# Designing a minibinder against a Hahella anti-sigma factor antagonist

Target, an anti-sigma factor antagonist from unclassified Hahella (possibly one domain of the protein): MNITEYSCNDYLVIALDGTFDANAVQHCREQLEESALNHVGGVAFDLSDVSFMDSSGIGALVFIYKQLHANRRQMALVGLQGQPQRLATLLRIDRTILSFDTMKSFIALQQPVQEQRA

Starting binder: SIYRKAVEKLSKEELIELIDKLVAEQWAIIDIQGQHFYNGASPKAPKKTHDRFNAVLARLEIVREVLAEL

Co-folded model of the target and the binder:
């Protein structure tokens, strides 16, 4: 699994690519925890390239969400599809954590109430 | 399956209530897995927590399928 991080407005975007399972969590735990806790704004996980999640992957996301929520910081999930989307829907994670179908829709929500600039 | 046949006997209201209970159980298991993430525990330990998650997930899928057929 590969991790890419970049800024988008006030959000730190963490893009995950591959399988987000127990082994992936073990390899990236310290990076994910430090990135999420050291950013002052919100955190968005771009999951559009994640093909599979298990209980460990979900556990990591929920733990980070709870840490951010306790500090009144926002977290978003972006681009859920396939098995990860079915899992999120079944568990009502998409009702608890703010979710967007695409990075475009996530970025569009952050723009002012005026119409979006093309 | 025996579980599906039992679930098919439930009313719509009972199915919704069962879904709520199964989702709550899944969130409890997710919290256990989050503690493993925080404490740096082995990702594959304990195996029974992973097995519980998958068993509850399978039941939740059946209950949602039955509800959708109503």
């Amino acid at each position: 699994m590969n991790i890419t991080e970049y800024s988008c407005n006030d959000y730190l975007v963490i893009a995950l690519d591959g399988t987000f399972d127990a082994n992936a969590v073990q390899h990236c735990r310290e990076q994910l925890e430090e990135s999420a806790l050291n950013h002052v704004g919100g955190v968005a996980f771009d999951l559009s390239d994640v093909s599979f999640m298990d209980s460990s992957g979900i556990g990591a996301l929920v733990f980070i969400y709870k840490q951010l929520h306790a500090n009144r910081r926002q977290m978003a999930l972006v681009g859920l599809q396939g098995q990860p989307q079915r899992l999120a829907t079944l568990l009502r994670i998409d009702r608890t954590i703010l979710s967007f179908d695409t990075m475009k829709s996530f970025i569009a929500l952050q723009q002012p109430v005026q119409e979006q600039r093309a | 399956s025996i579980y599906r046949k039992a679930v098919e006997k439930l009313s719509k209201e009972e199915l919704i209530e069962l879904i709520d209970k199964l989702v709550a159980e899944q969130w409890a298991i997710i919290d256990i897995q989050g503690q493993h993430f925080y404490n740096g525990a082995s990702p594959k330990a304990p195996k029974k927590t992973h097995d519980r998650f998958n068993a509850v997930l399978a039941r939740l899928e059946i209950v949602r399928e039955v509800l959708a057929e109503l």

All structures and outcomes here were computed, and none was confirmed by experiment.

## The contacts with target R92 and F63

The binder with V23E+R64D was predicted to be a much weaker hit than the starting design. Binder V23 had packed against target R92, while binder R64 had rested on target L90, close to the like charge of R92. Both new acids formed salt bridges with R92, but position 64 lost its L90 contact. Charge pairing may not have repaid the cost of bringing carboxylates to a partly hydrophobic edge.

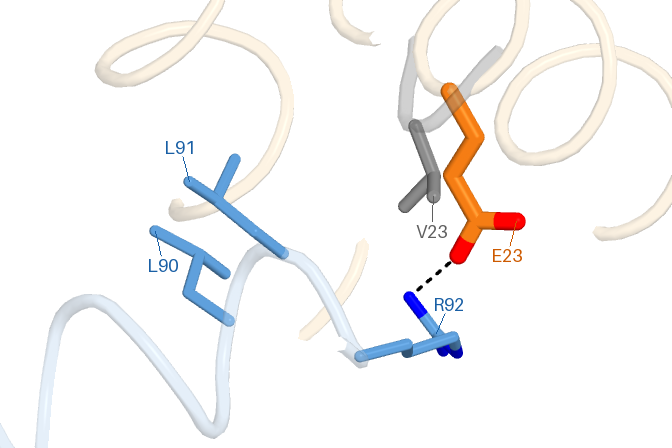
V23E beside target L90, L91 and R92, with the old side chain gray, the new one orange and target residues blue. The close-ups each come from a single predicted structure, whose polar contacts are dashed; the text follows the consensus of the predictions, so the two can differ.

With F37V+F53I, predicted recognition of the target deteriorated sharply, and no reliable complex emerged. Binder F37 had lain among target V25, R29, A60, F63 and I64, and binder F53 against target S55, L87 and L91. Smaller, branched side chains probably could not fill the space of these rings, though the pair did not reveal which loss mattered more.

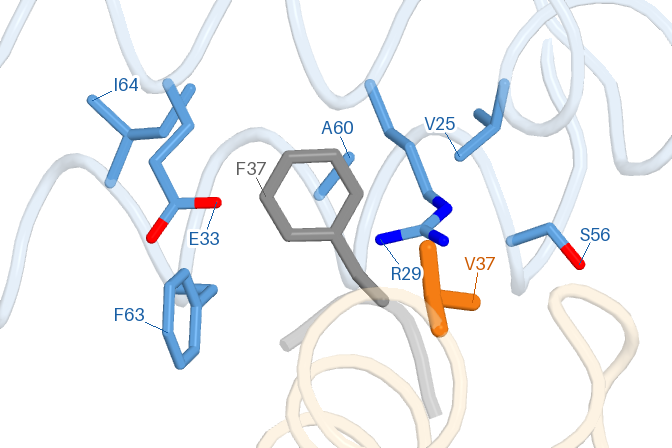
F37V with target V25, R29, E33, S56, A60, F63 and I64.

Judged against the starting design, the W27S+R64D mutant had a looser modelled hold. Binder W27 had covered target V62, I93 and T96 and hydrogen-bonded to the backbone of L91, whereas serine made no lasting contact. Binder D64 again paired with target R92, but binder D20 lost its own bridge to that arginine. The mutant thus seemed to give up a broad contact merely to exchange salt bridges.

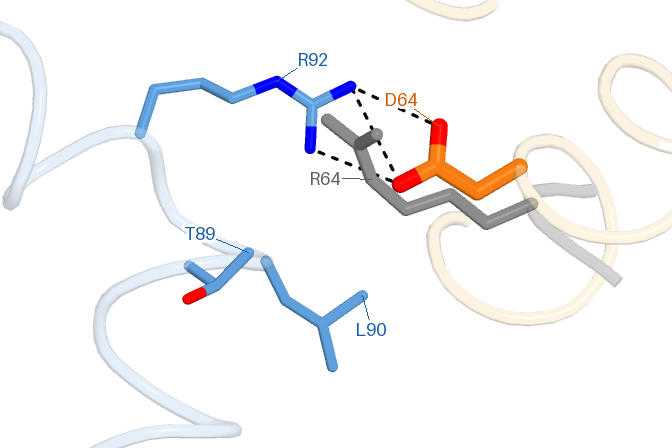
R64D with target T89, L90 and R92.

With Y38H+R64V, the predicted association improved greatly. Binder H38 kept the tyrosine's packing on target F63 and added a hydrogen bond to target E33, which binder F37 now touched too. Binder V64 removed the positive charge near target R92 while, unlike aspartate, staying against L90. Either substitution could have driven the gain, and both were carried forward in the working design.

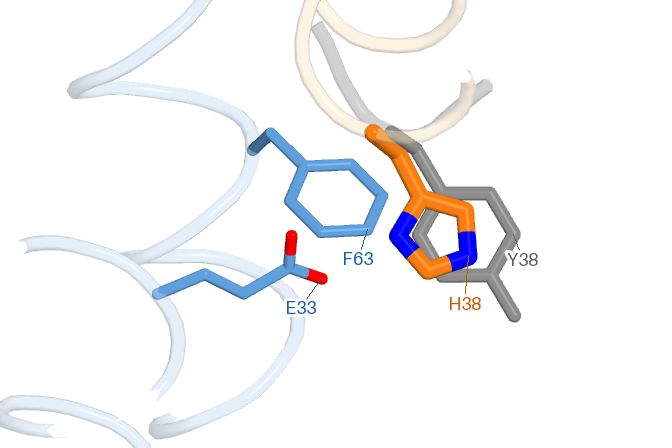
Y38H with target E33 and F63.

## Target S55 and the middle of the interface

With Q33E applied, predicted binding was maintained. Binder Q33 had hydrogen-bonded to target S55 and S56. Glutamate, nearly identical in shape, kept the bond and packing with S55 and lost the bond to S56, which was apparently dispensable. The working design kept its glutamine.

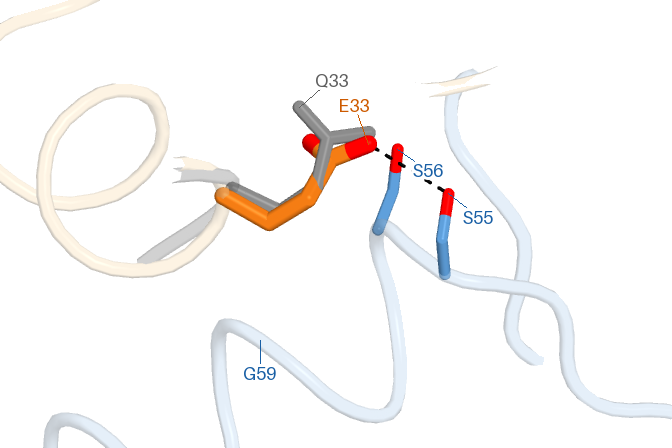
Q33E with target S55, S56 and G59.

The Q33I+L60F mutant was computed to be a far weaker hit than the working design. Binder I33 touched target S55 and G59 but had no side-chain group for hydrogen bonding. Binder F60 sat on target L90 as leucine had, while binder V64 lost its contact there and binder H50 shifted off target D54. Lost polar bonds, crowding at L90, or both could have been responsible.

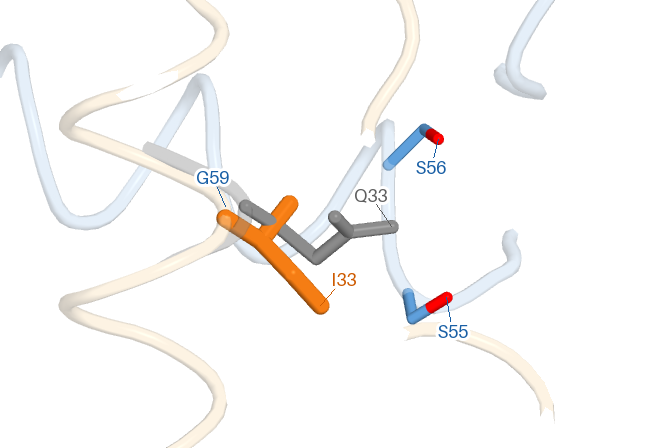
Q33I with target S55, S56 and G59.

When Q35R was made, modelled recognition continued essentially unaltered. Binder Q35 had only grazed target F63, and arginine found no steady partner. The position seemed to contribute little, and the substitution was not kept.

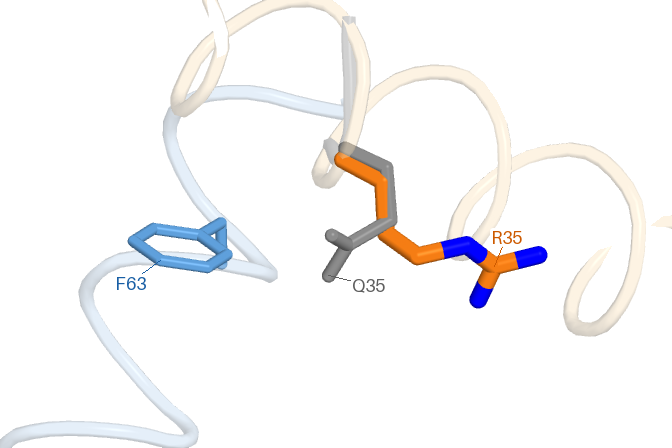
Q35R with target F63.

The predicted hold of Q35K+F53L was far looser than that of the working design, and the binder could not be placed with confidence. Because position 35 had just tolerated a positive charge, suspicion fell mainly on the loss of binder F53. Leucine is hydrophobic too, but perhaps could not match the flat ring against target S55, L87 and L91.

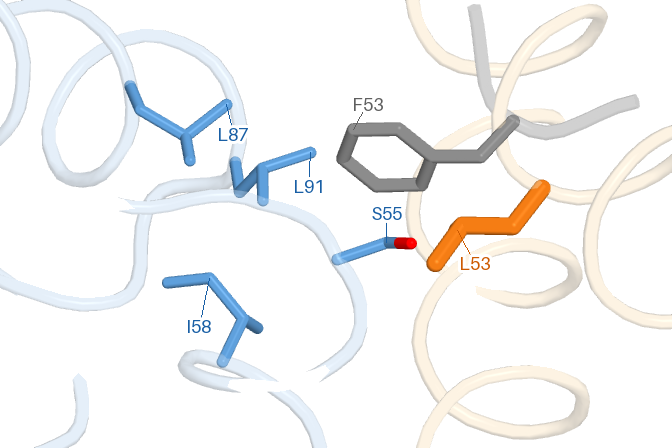
F53L with target S55, I58, L87 and L91.

## The turn between binder helices 2 and 3

With F37R+H38S, the computed association deteriorated severely. Binder R37 formed a salt bridge with target E33, but lay near the positive target R29 and gave up the phenylalanine's packing. Binder S38 lost the histidine's contacts with target E33 and F63 and only brushed target Q26. New hydrogen bonds from the binder backbone to target R29 apparently could not replace the packing of the rings.

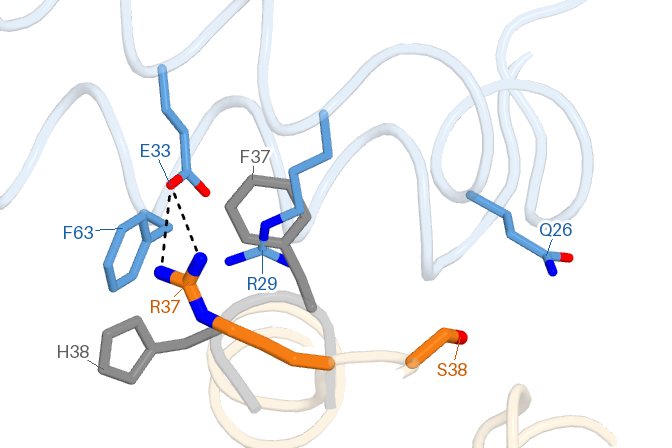
F37R+H38S with target Q26, R29, E33 and F63, the old binder laid onto the new pose.

With A45V+H50Q applied, predicted binding was enhanced. Binder position 45 had no steady target contact before or after. Binder Q50 preserved the histidine's packing on target D54 and its hydrogen bond to S55, and added a bond to the S55 backbone. Binder Q33 and P43 also gained packing on target S56 and N23, respectively. The flexible amide offered the more visible explanation, but an indirect effect of valine remained possible. Both substitutions joined the working design.

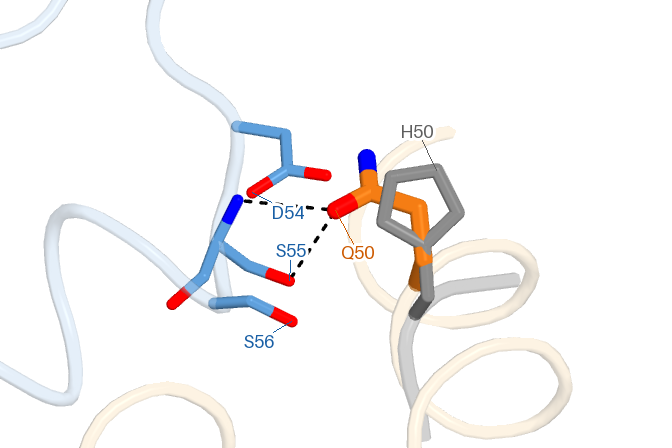
H50Q with target D54, S55 and S56.

The binder with H38Q+F53I was predicted to be a much weaker hit, with no trustworthy bound arrangement. It gave up the ring of binder H38, which had met target E33 and F63, and that of binder F53, which had met target S55 and L91. Every mutant lacking F53 had now lost a dependable pose, which implicated that ring, although each also carried another substitution.

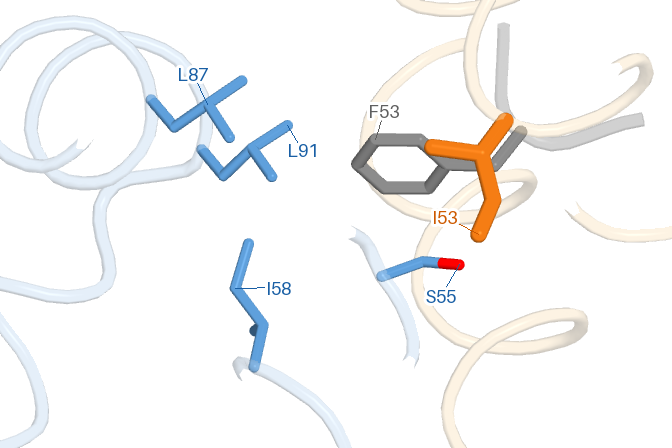
F53I with target S55, I58, L87 and L91, the mutant laid onto the earlier design's pose.

After G34S+S42T, modelled recognition deteriorated. Binder G34 had lightly touched target G59 and F63. Serine packed on both and hydrogen-bonded to their backbone, but binder W27 lost contact with target T96. In the loop, binder T42 lost the serine's faint contact with target Q26. A side chain at position 34 may have wedged the helices apart, though its effect was not isolated.

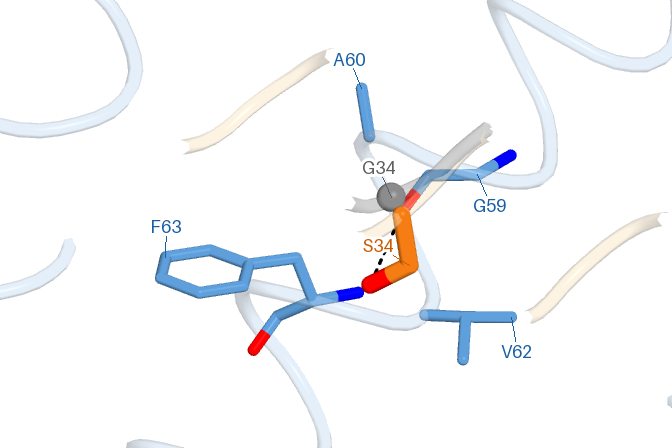
G34S with target G59, A60, V62 and F63.

Judged against the working design, the P46V mutant had a firmer predicted hold. Proline and valine alike only skimmed target A22 and S56, so direct contacts did not explain the gain. Nearby, the backbone of binder H38 gained a hydrogen bond to target R29, while binder P43 left target A22, N23 and Q26. Removing proline's constraint from helix 3 may have let the turn settle differently. P46V was carried forward.

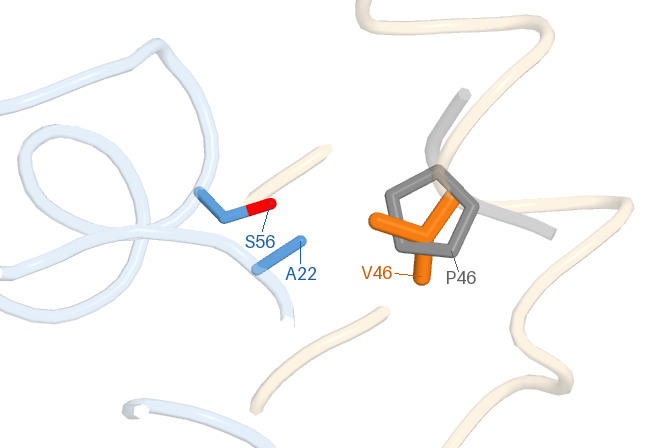
P46V with target A22 and S56.

## The binding faces of helices 2 and 3

With F37W, the predicted association held about level. Tryptophan retained the packing of binder F37, reached target L32 and hydrogen-bonded to the backbone of target V25, while binder H38 lost its backbone bond to target R29. The site evidently had room for a larger ring but offered no net reward, so phenylalanine stayed.

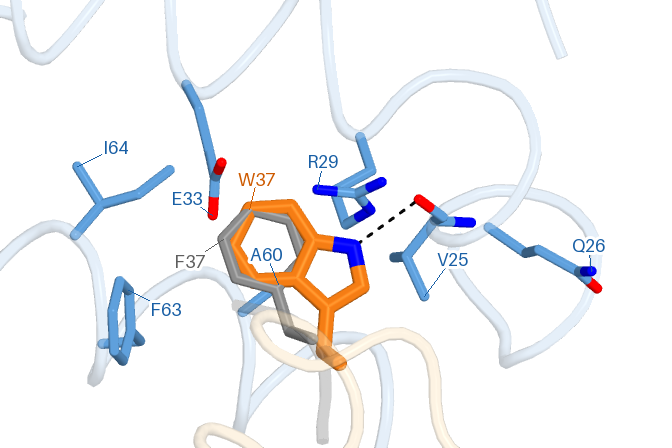
F37W with target V25, Q26, R29, E33, A60, F63 and I64.

With Q33W applied, computed binding was greatly reduced. Binder W33 still packed on target S55 and S56 and bonded to S55, but not to S56. Since glutamate had lost that bond harmlessly, bulk was the likelier problem. Consistent with crowding, binder Q50 lost its packing on target D54 and its bond to the S55 backbone.

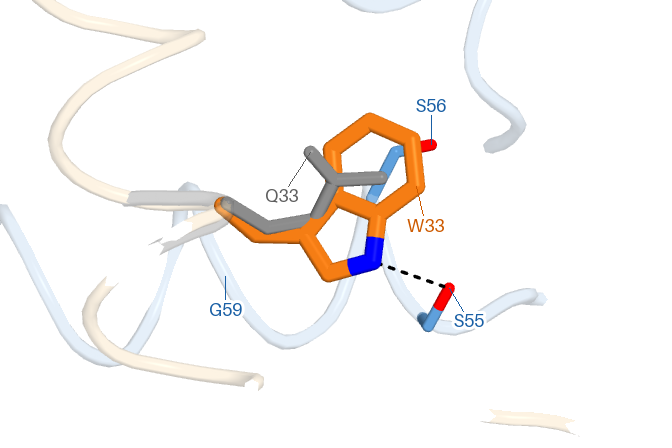
Q33W with target S55, S56 and G59.

The D20S+F37Y mutant was modelled as a weaker hit than the working design. Binder S20 could not sustain the aspartate's salt bridge and scarcely reached target R92. Binder Y37 kept the phenylalanine's packing and added a hydrogen bond to the backbone of target R29. The missing bridge was a plausible cause, though a cost from the tyrosine hydroxyl could not be excluded.

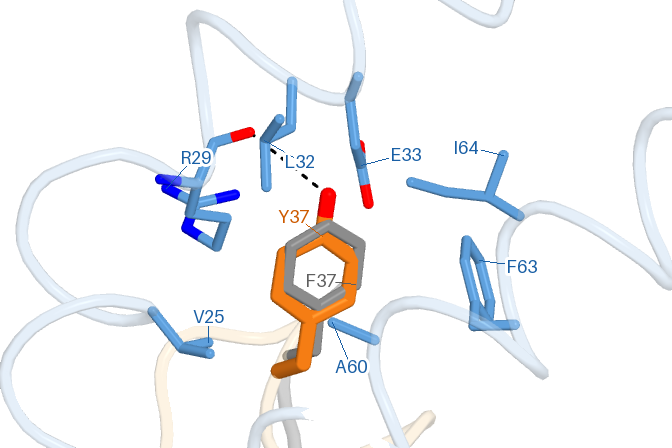
F37Y with target V25, R29, L32, E33, A60, F63 and I64.

When I30W was made, predicted recognition deteriorated markedly. Binder I30 had fitted against target I58 and V62. Tryptophan also reached target G59, L91 and I93 and bonded to the S55 backbone, but binder Q33 lost its grip on target S55 and binder V23 left target L91. The large ring probably won its contacts by displacing its neighbours.

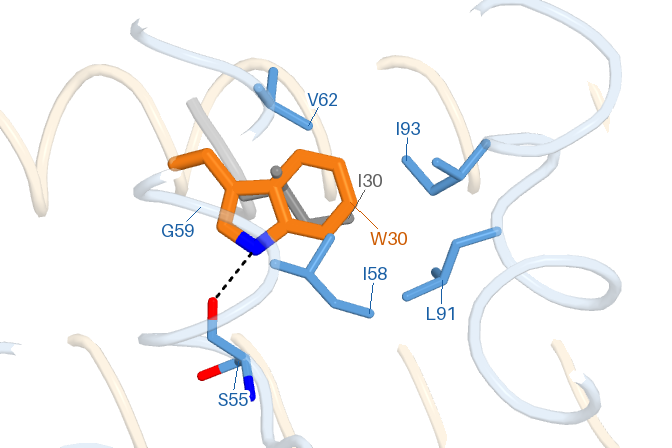
I30W with target S55, I58, G59, V62, L91 and I93.

Against the working design, D20E+L57D had a far looser computed hold. Binder E20 kept the negative charge but lost the salt bridge to target R92, suggesting that side-chain length mattered. Binder D57 abandoned the leucine's packing on target L87 and only grazed L90, a poor setting for a carboxylate. Binder V23 also lost target L91 and R92, and new bonds from binder Q50 to target D54 and S56 did not compensate.

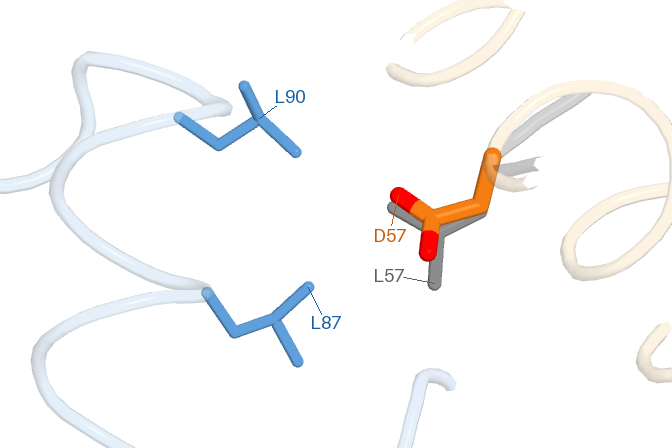
D20E+L57D was the mutant; shown here is L57D with target L87 and L90.

## What this target asks of a binder

The best design carried Y38H+A45V+P46V+H50Q+R64V. It was predicted to bind far better than the start, with a confidently modelled interface.

Final binder: SIYRKAVEKLSKEELIELIDKLVAEQWAIIDIQGQHFHNGASPKVVKKTQDRFNAVLARLEIVVEVLAEL

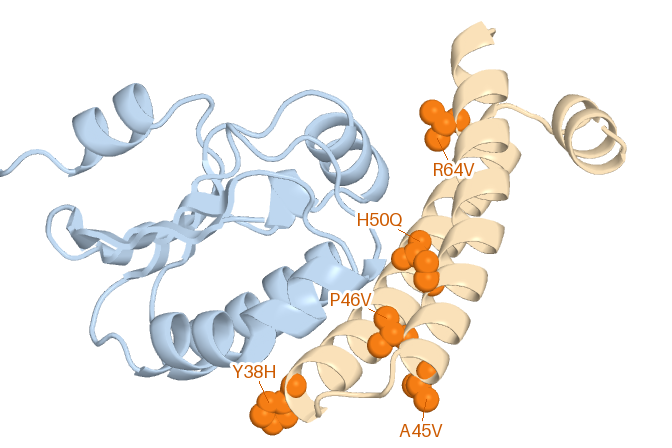
The final complex, target pale blue and binder pale orange, with side chains that differ from the start as orange spheres.

The predictions favored aromatic anchors on the binder: phenylalanine or tryptophan at 37 against target V25, A60, F63 and I64, F53 against target L87 and L91, and W27 against target V62 and I93. Between them, they preferred the compact binder I30 on target I58 and V62, and probably glycine at 34. Target L87 and L90 appeared to suit modest aliphatic partners, namely binder L57, L60 and V64.

Among polar contacts, the predictions favored glutamine or glutamate at binder position 33 and glutamine at 50 for target S55, binder H38 for target E33, and binder D20 for target R92. Valine was preferred to proline at binder position 46. Apart from the results at 30, 33, 46 and the F37W comparison, these preferences rested on paired substitutions and were less certain.

The predictions argued against shrinking the aromatic anchors, forcing tryptophan into binder positions 30 or 33, and trading hydrophobic packing for charges. New salt bridges and extra contacts did not by themselves signal a better design, especially when neighbouring residues lost theirs.